# Designing a nanobody against a bacterial DUF6922 protein

The starting design is a 119-residue nanobody that sets its three binding loops, CDR1 to CDR3, against the helices and loops of a bacterial DUF6922 domain-containing protein. All structures and effects described here come from computation, not from experiment.

Target sequence: MDKNLKILKELFWDYEWSSVLEKIDSPFVIARVLEIGDEEQVKTLEKAIGKRKVRRFLKKYGRRFLSEMSYNFWIYCYETNKKTQRSYIGNKRSFGRR

Starting nanobody, numbered sequentially rather than by an antibody scheme: QVQLVESGGGLVQAGGSLRLSCGASGTGSRVLIAGWYRQASGKQRELVASILLTGETNYADSVKGRFTISRDNAKNTVYLQMNSLKPEDTAVYYCKALIRVLGGKPQYWGQGTQVTVSS

The nanobody's Ile33, Tyr37 and Lys96 meet target Trp13, while its Ser50 and Asn58 hydrogen-bond to target Asp14. Binder Leu32, Leu52 and Leu53 lie against target Ile36, and binder Lys105 reaches the acidic target residues Glu10 and Asp38. Mutations always refer to the nanobody, and each round modifies the incumbent, the best design so far.

## Round 1

What does E56D/T57D do in CDR2? It is predicted to impair binding. Glu56 rests against target Phe28 and Thr57 grazes target Tyr15, but neither aspartate keeps a steady contact. Binder Asn58 also loses its hydrogen bond to the target's Asp14 backbone. Short, charged side chains may suit this aromatic patch poorly.

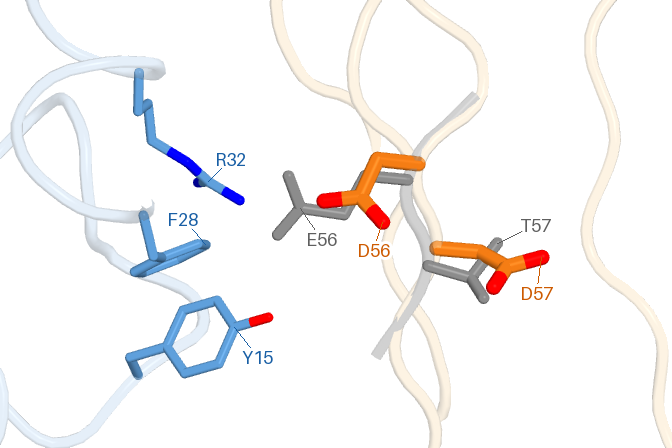
E56D/T57D near Tyr15, Phe28 and Arg32, with old side chains gray, new ones orange and target residues blue. Here and below, any dashes link polar atoms that lie close in one sampled model; the text follows the consensus of the predictions, so the two can differ.

## Round 2

How does S50R/N58V, also in CDR2, fare? It is computed to be strongly unfavorable, leaving no reliable binding arrangement. Both original residues hydrogen-bond to target Asp14. Valine's side chain cannot do so, and arginine, despite its complementary charge, may be too large for serine's place.

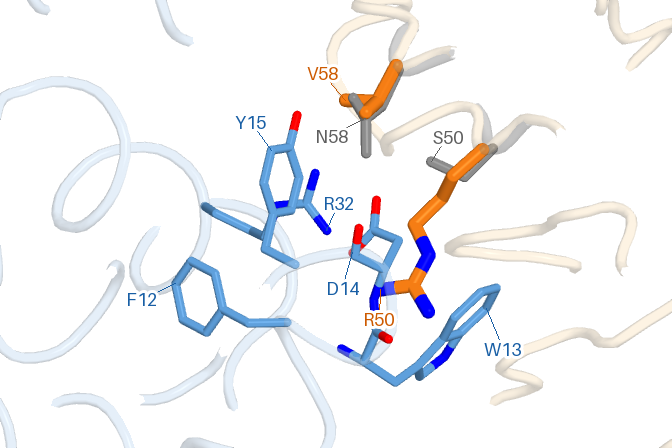
S50R/N58V overlaid on the earlier pose, near target Trp13, Asp14 and Tyr15.

## Round 3

What follows from L32F/R100Q, in CDR1 and CDR3? Predicted binding is greatly impaired, and the nanobody's placement becomes uncertain. Leu32 leans on target Ile36, and Arg100 hydrogen-bonds to that residue's backbone. A bulkier ring or a shorter hydrogen-bond donor could each upset this arrangement.

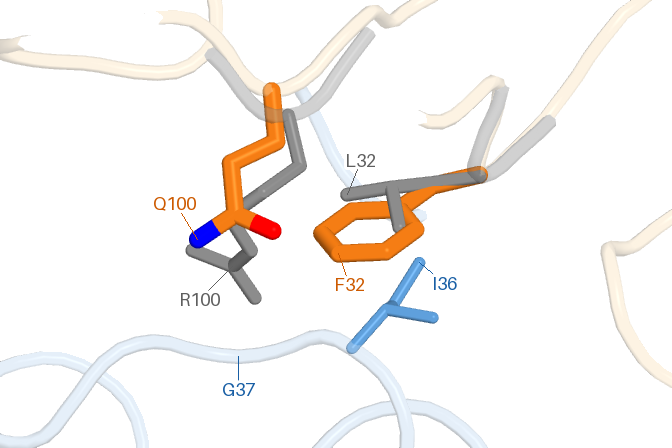
L32F/R100Q overlaid on the earlier pose, near target Ile36 and Gly37.

## Round 4

How does L32M/K105R, in the same loops, compare? It is computed to be highly unfavorable, with no dependable docking. Lys105 forms salt bridges with target Glu10 and Asp38 and a hydrogen bond with Gln41. Arginine keeps the charge, but its broad tip may fit badly; methionine beside target Ile36 could also contribute.

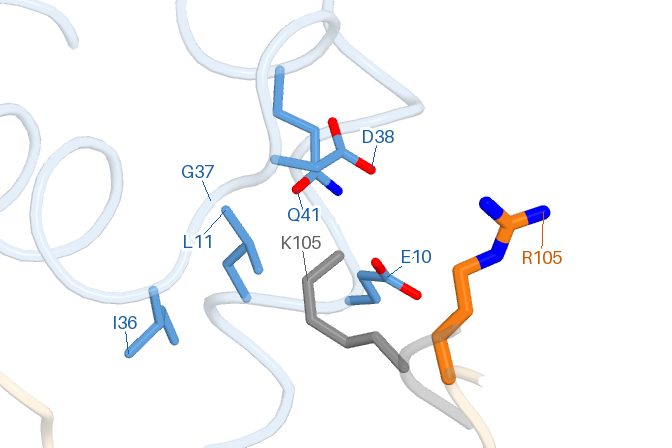
K105R overlaid on the earlier pose, near target Glu10, Asp38 and Gln41.

## Round 5

What is the effect of T57Q/Q107H? It is predicted to impair binding severely. His107 turns a glancing CDR3 contact with target Glu10 and Trp13 into a firmer one, adding a hydrogen bond to Trp13. However, Gln57 loses touch with target Tyr15, and binder Leu53 slips off target Glu35. These modest shifts do not readily explain so large a decline.

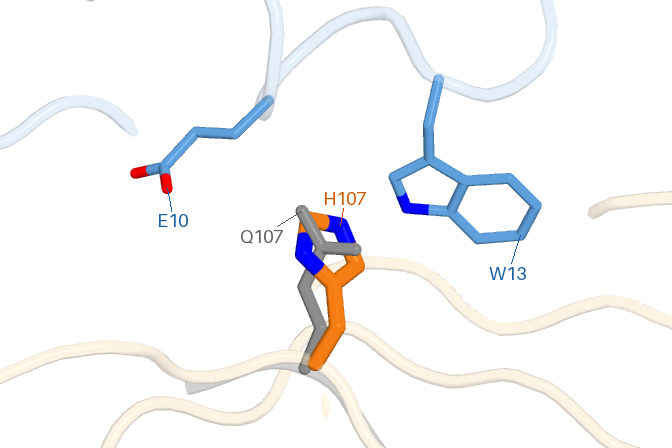
Q107H beside target Glu10 and Trp13.

## Round 6

Where does S50G/N58D lead? The result is computed to be very unfavorable, and the complex is poorly defined. Glycine removes the hydroxyl that bonds to target Asp14, while aspartate puts a negative charge beside that acid. Lost bonding and repulsion are both plausible causes.

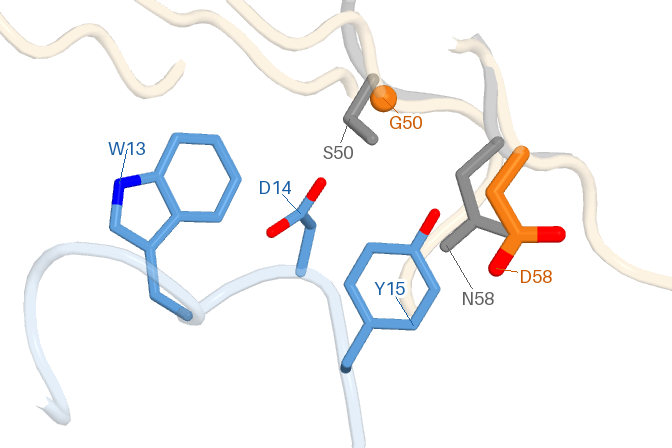
S50G/N58D overlaid on the earlier pose, near target Trp13, Asp14 and Tyr15.

## Round 7

What happens with S50P/L53W in CDR2? Predicted binding is badly impaired, without a trustworthy orientation. Proline cannot replace serine's hydrogen bond to target Asp14 and may distort the strand. Tryptophan adds considerable bulk where leucine meets target Glu35 and Ile36.

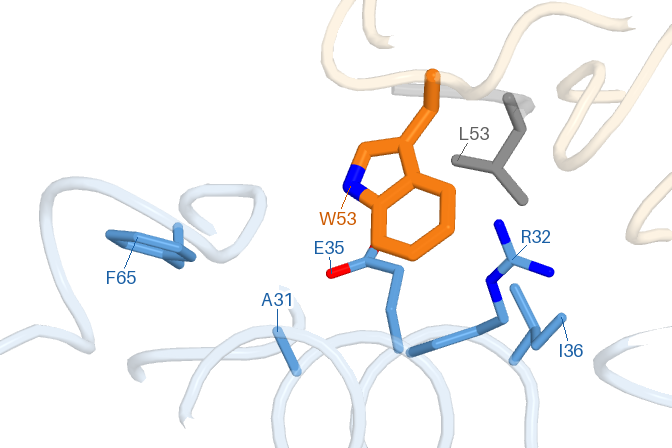
L53W near target Arg32, Glu35, Ile36 and Phe65.

## Round 8

How does A34L/S50V perform? It too is computed to be strongly unfavorable, with the docking unresolved. Ala34, in CDR1, only brushes target Trp13, and valine lacks serine's hydroxyl for target Asp14. Every replacement of Ser50 has accompanied a large decline, which suggests that it matters, although none is tested alone.

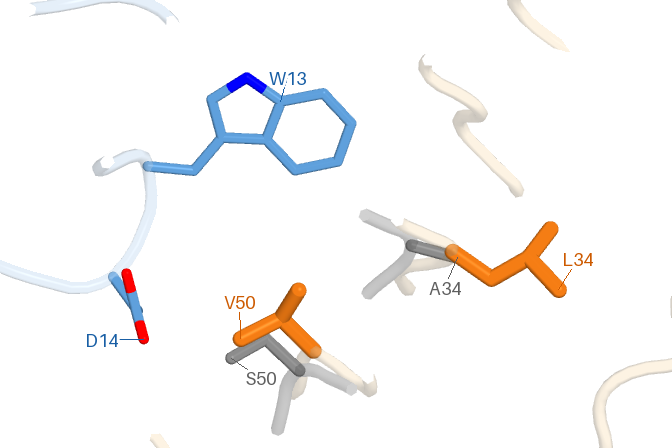
A34L/S50V near target Trp13 and Asp14.

## Round 9

What does L53I/E56V do in CDR2? It is predicted to improve binding and becomes the incumbent. Ile53 touches target Glu35 and Ile36 more lightly than leucine does, and Val56 lacks glutamate's steady contact with target Phe28. The contacts therefore do not explain the gain. Removing a charge near an aromatic ring might help, but neither mutation can be credited separately.

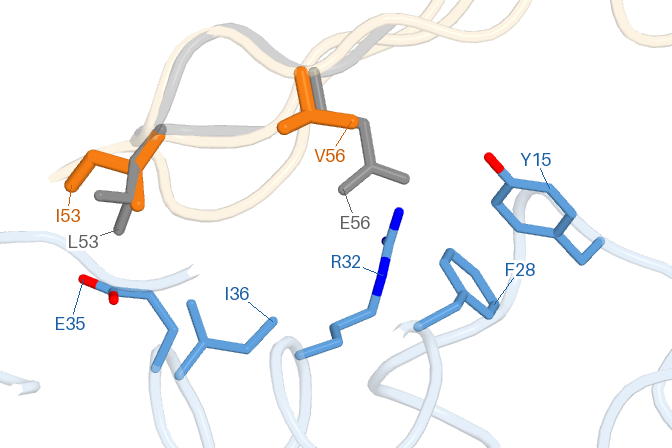
L53I/E56V near target Phe28, Arg32, Glu35 and Ile36.

## Round 10

How does G35Y/Q107R, in CDR1 and CDR3, compare? The pair is computed to be far less favorable, and no convincing complex emerges. Both original residues skim target Trp13, with Gln107 also near target Glu10. Tyrosine may need space that only glycine leaves, though arginine could share the blame.

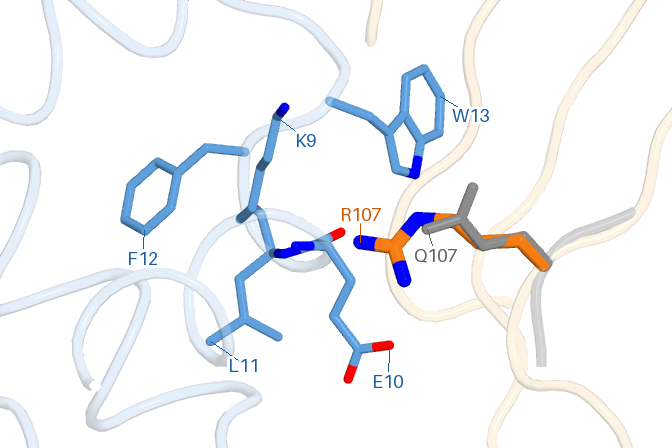
Q107R overlaid on the earlier pose, near target Glu10 and Trp13.

## Round 11

What comes of I33R/L98M? Binding is predicted to be greatly impaired, and the orientation is uncertain. Ile33 nestles among target Leu11, Trp13 and Ile36, a patch that Leu98 in CDR3 also skirts. Burying arginine's charge among these nonpolar side chains is probably costly.

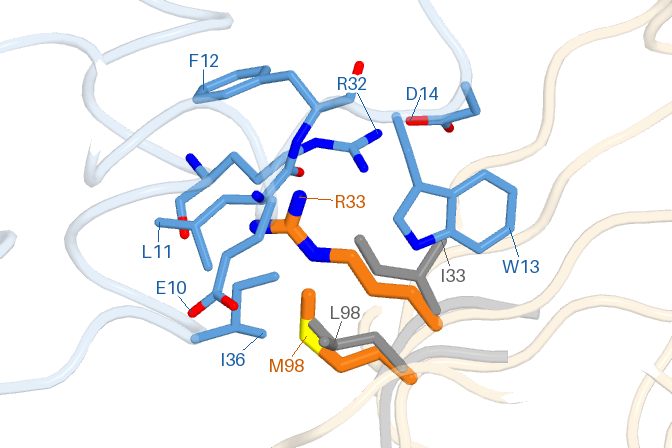
I33R/L98M overlaid on the earlier pose, near target Leu11, Trp13 and Ile36.

## Round 12

What about L32M/R100L? This combination is computed to be highly unfavorable. Met32 preserves the contact with target Ile36, but Leu100 loses arginine's hydrogen bond to the Ile36 backbone and finds no lasting partner. That missing bond is the likelier explanation.

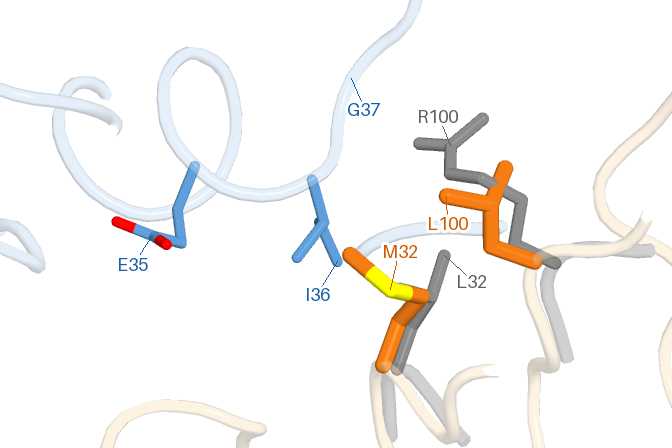
L32M/R100L near target Glu35, Ile36 and Gly37.

## Round 13

How does T57S/L98H fare? It is predicted to impair binding sharply, leaving the placement in doubt. Thr57 has only slight contact with target Tyr15, as does Leu98 with target Glu10, Leu11, Trp13 and Ile36. A polar ring may be ill suited to the latter, mostly hydrophobic setting.

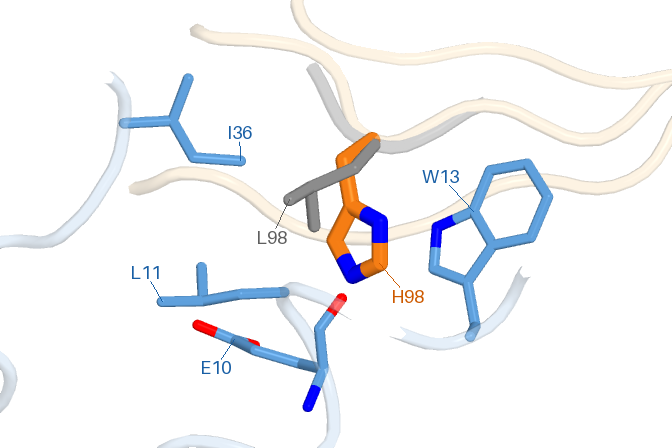
L98H overlaid on the earlier pose, near target Leu11, Trp13 and Ile36.

## Round 14

What follows from L52D/L102P, in CDR2 and CDR3? The change is computed to be favorable, and both mutations join the incumbent. Leu52 lies against target Arg32 and Ile36; aspartate gives up Ile36 but forms a salt bridge with Arg32. Binder Ile33 now reaches Arg32 too, and Val56 settles against target Phe28, although binder Tyr37 loses a hydrogen bond to the target's Trp13 backbone.

Position 102 has no steady contact before or after. Charge pairing is thus the likely source of the gain, though proline could act through loop shape.

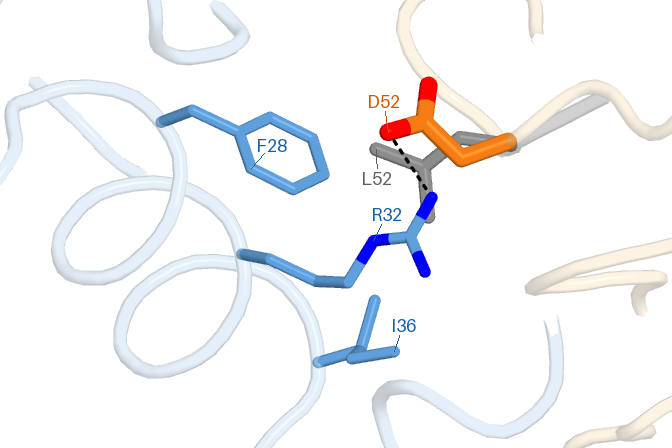
L52D near target Phe28, Arg32 and Ile36.

## Round 15

What does I33P/A34S do in CDR1? Predicted binding is severely impaired, with no well-defined complex. Ile33 now touches target Leu11, Trp13, Arg32 and Ile36. Proline would cover less of that surface and constrain the backbone, while serine adds polarity near Trp13.

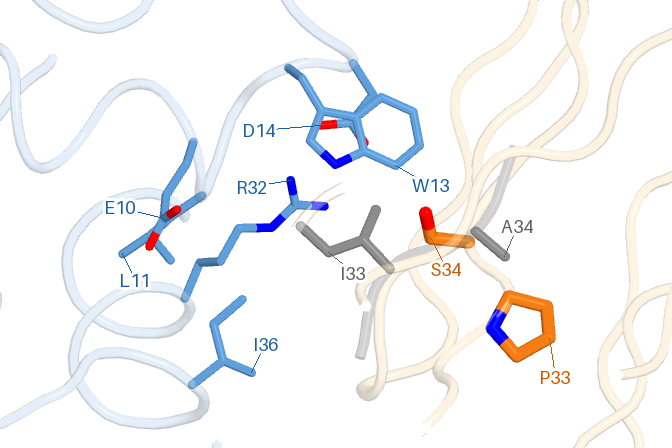
I33P/A34S overlaid on the earlier pose, near target Leu11, Trp13, Arg32 and Ile36.

## Round 16

How does L98Y/R100I, within CDR3, perform? It is computed to be very unfavorable, and the docking is unreliable. Tyrosine may crowd the edge of the patch around target Trp13. Isoleucine cannot supply arginine's hydrogen bond to target Ile36, echoing round 12.

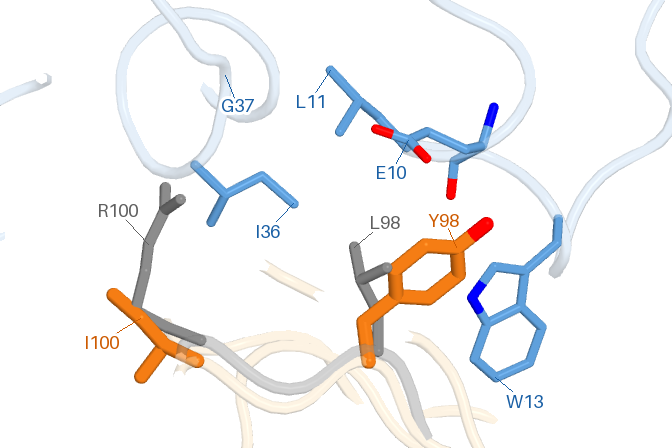
L98Y/R100I overlaid on the earlier pose, near target Leu11, Trp13 and Ile36.

## Round 17

Where does I33K/I53R lead? It is predicted to impair binding greatly, again without a settled orientation. Lysine brings charge into the hydrophobic patch that Ile33 covers. Arg53 might pair with target Glu35, but both new positive charges would also lie near target Arg32.

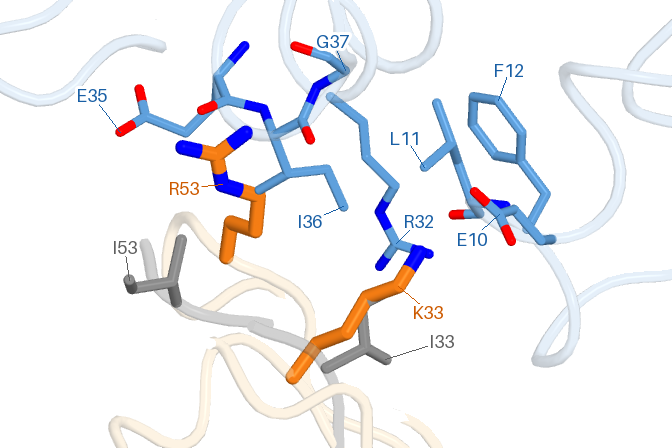
I33K/I53R overlaid on the earlier pose, near target Leu11, Arg32, Glu35 and Ile36.

## Round 18

What is the effect of V31I/D52L? It is computed to be unfavorable. Leu52 regains target Ile36 but forfeits the salt bridge with Arg32, and the binder's Ile33 and Val56 lose target Arg32 and Phe28, respectively. Position 31 makes no steady contact either way. Since Pro102 remains, this reversal supports Asp52 as the useful mutation in round 14, without fully isolating it.

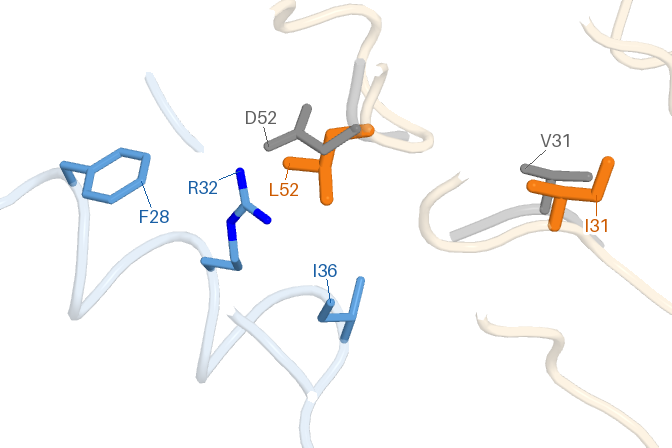
V31I/D52L near target Phe28, Arg32 and Ile36.

## Round 19

How does I53F/A97S compare? Predicted binding is heavily impaired. Phe53 presses more closely on target Glu35 and Ile36, while Ser97, like alanine, just grazes target Trp13. Yet binder Asp52, Thr54 and Val56 lose their close fit against target Arg32, Glu35 and Phe28, respectively. The larger ring may displace its CDR2 neighbors.

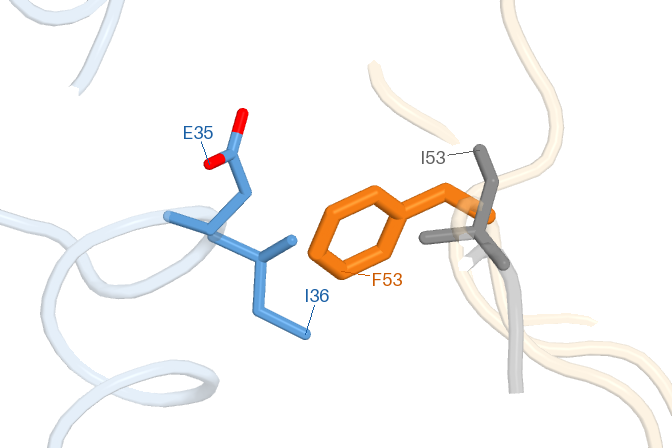
I53F beside target Glu35 and Ile36.

## What the target wants

The best design is the incumbent from round 14, carrying L52D/L53I/E56V/L102P. It is predicted to bind far better than the start, with a confidently modelled interface.

Final sequence: QVQLVESGGGLVQAGGSLRLSCGASGTGSRVLIAGWYRQASGKQRELVASIDITGVTNYADSVKGRFTISRDNAKNTVYLQMNSLKPEDTAVYYCKALIRVPGGKPQYWGQGTQVTVSS

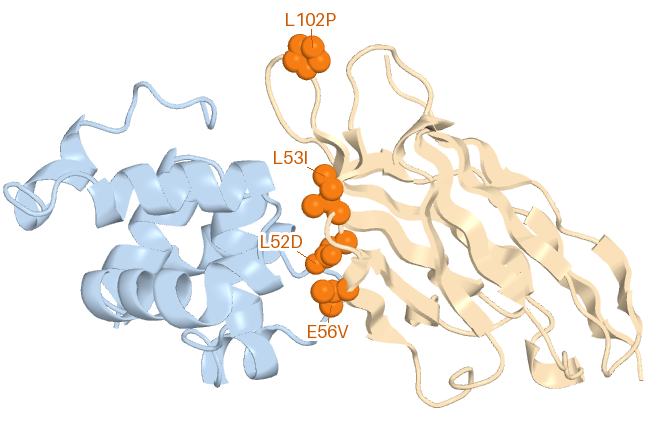
The final complex, with the target pale blue, the nanobody pale orange and the changed side chains as orange spheres.

Because mutations come in pairs, preferences at single positions are inferences. The predictions favor hydrophobic coverage of target Leu11, Trp13 and Ile36, centered on binder Ile33 and flanked by Leu32 and Leu98, with Tyr37 and Lys96 against Trp13. Around this core they favor precise polar partners: binder Ser50 and Asn58 for target Asp14, Arg100 for the Ile36 backbone, and Lys105 for Glu10, Asp38 and Gln41. In CDR2 they favor Asp52 opposite target Arg32, a modest aliphatic residue at 53, and valine at 56 beside target Phe28.

They disfavor charge or proline at binder position 33, bulky residues at 53, rings at 98, and replacement of the residues that bond to the target's Asp14 and Ile36. Extra contact at one position is a poor guide when its neighbors lose theirs.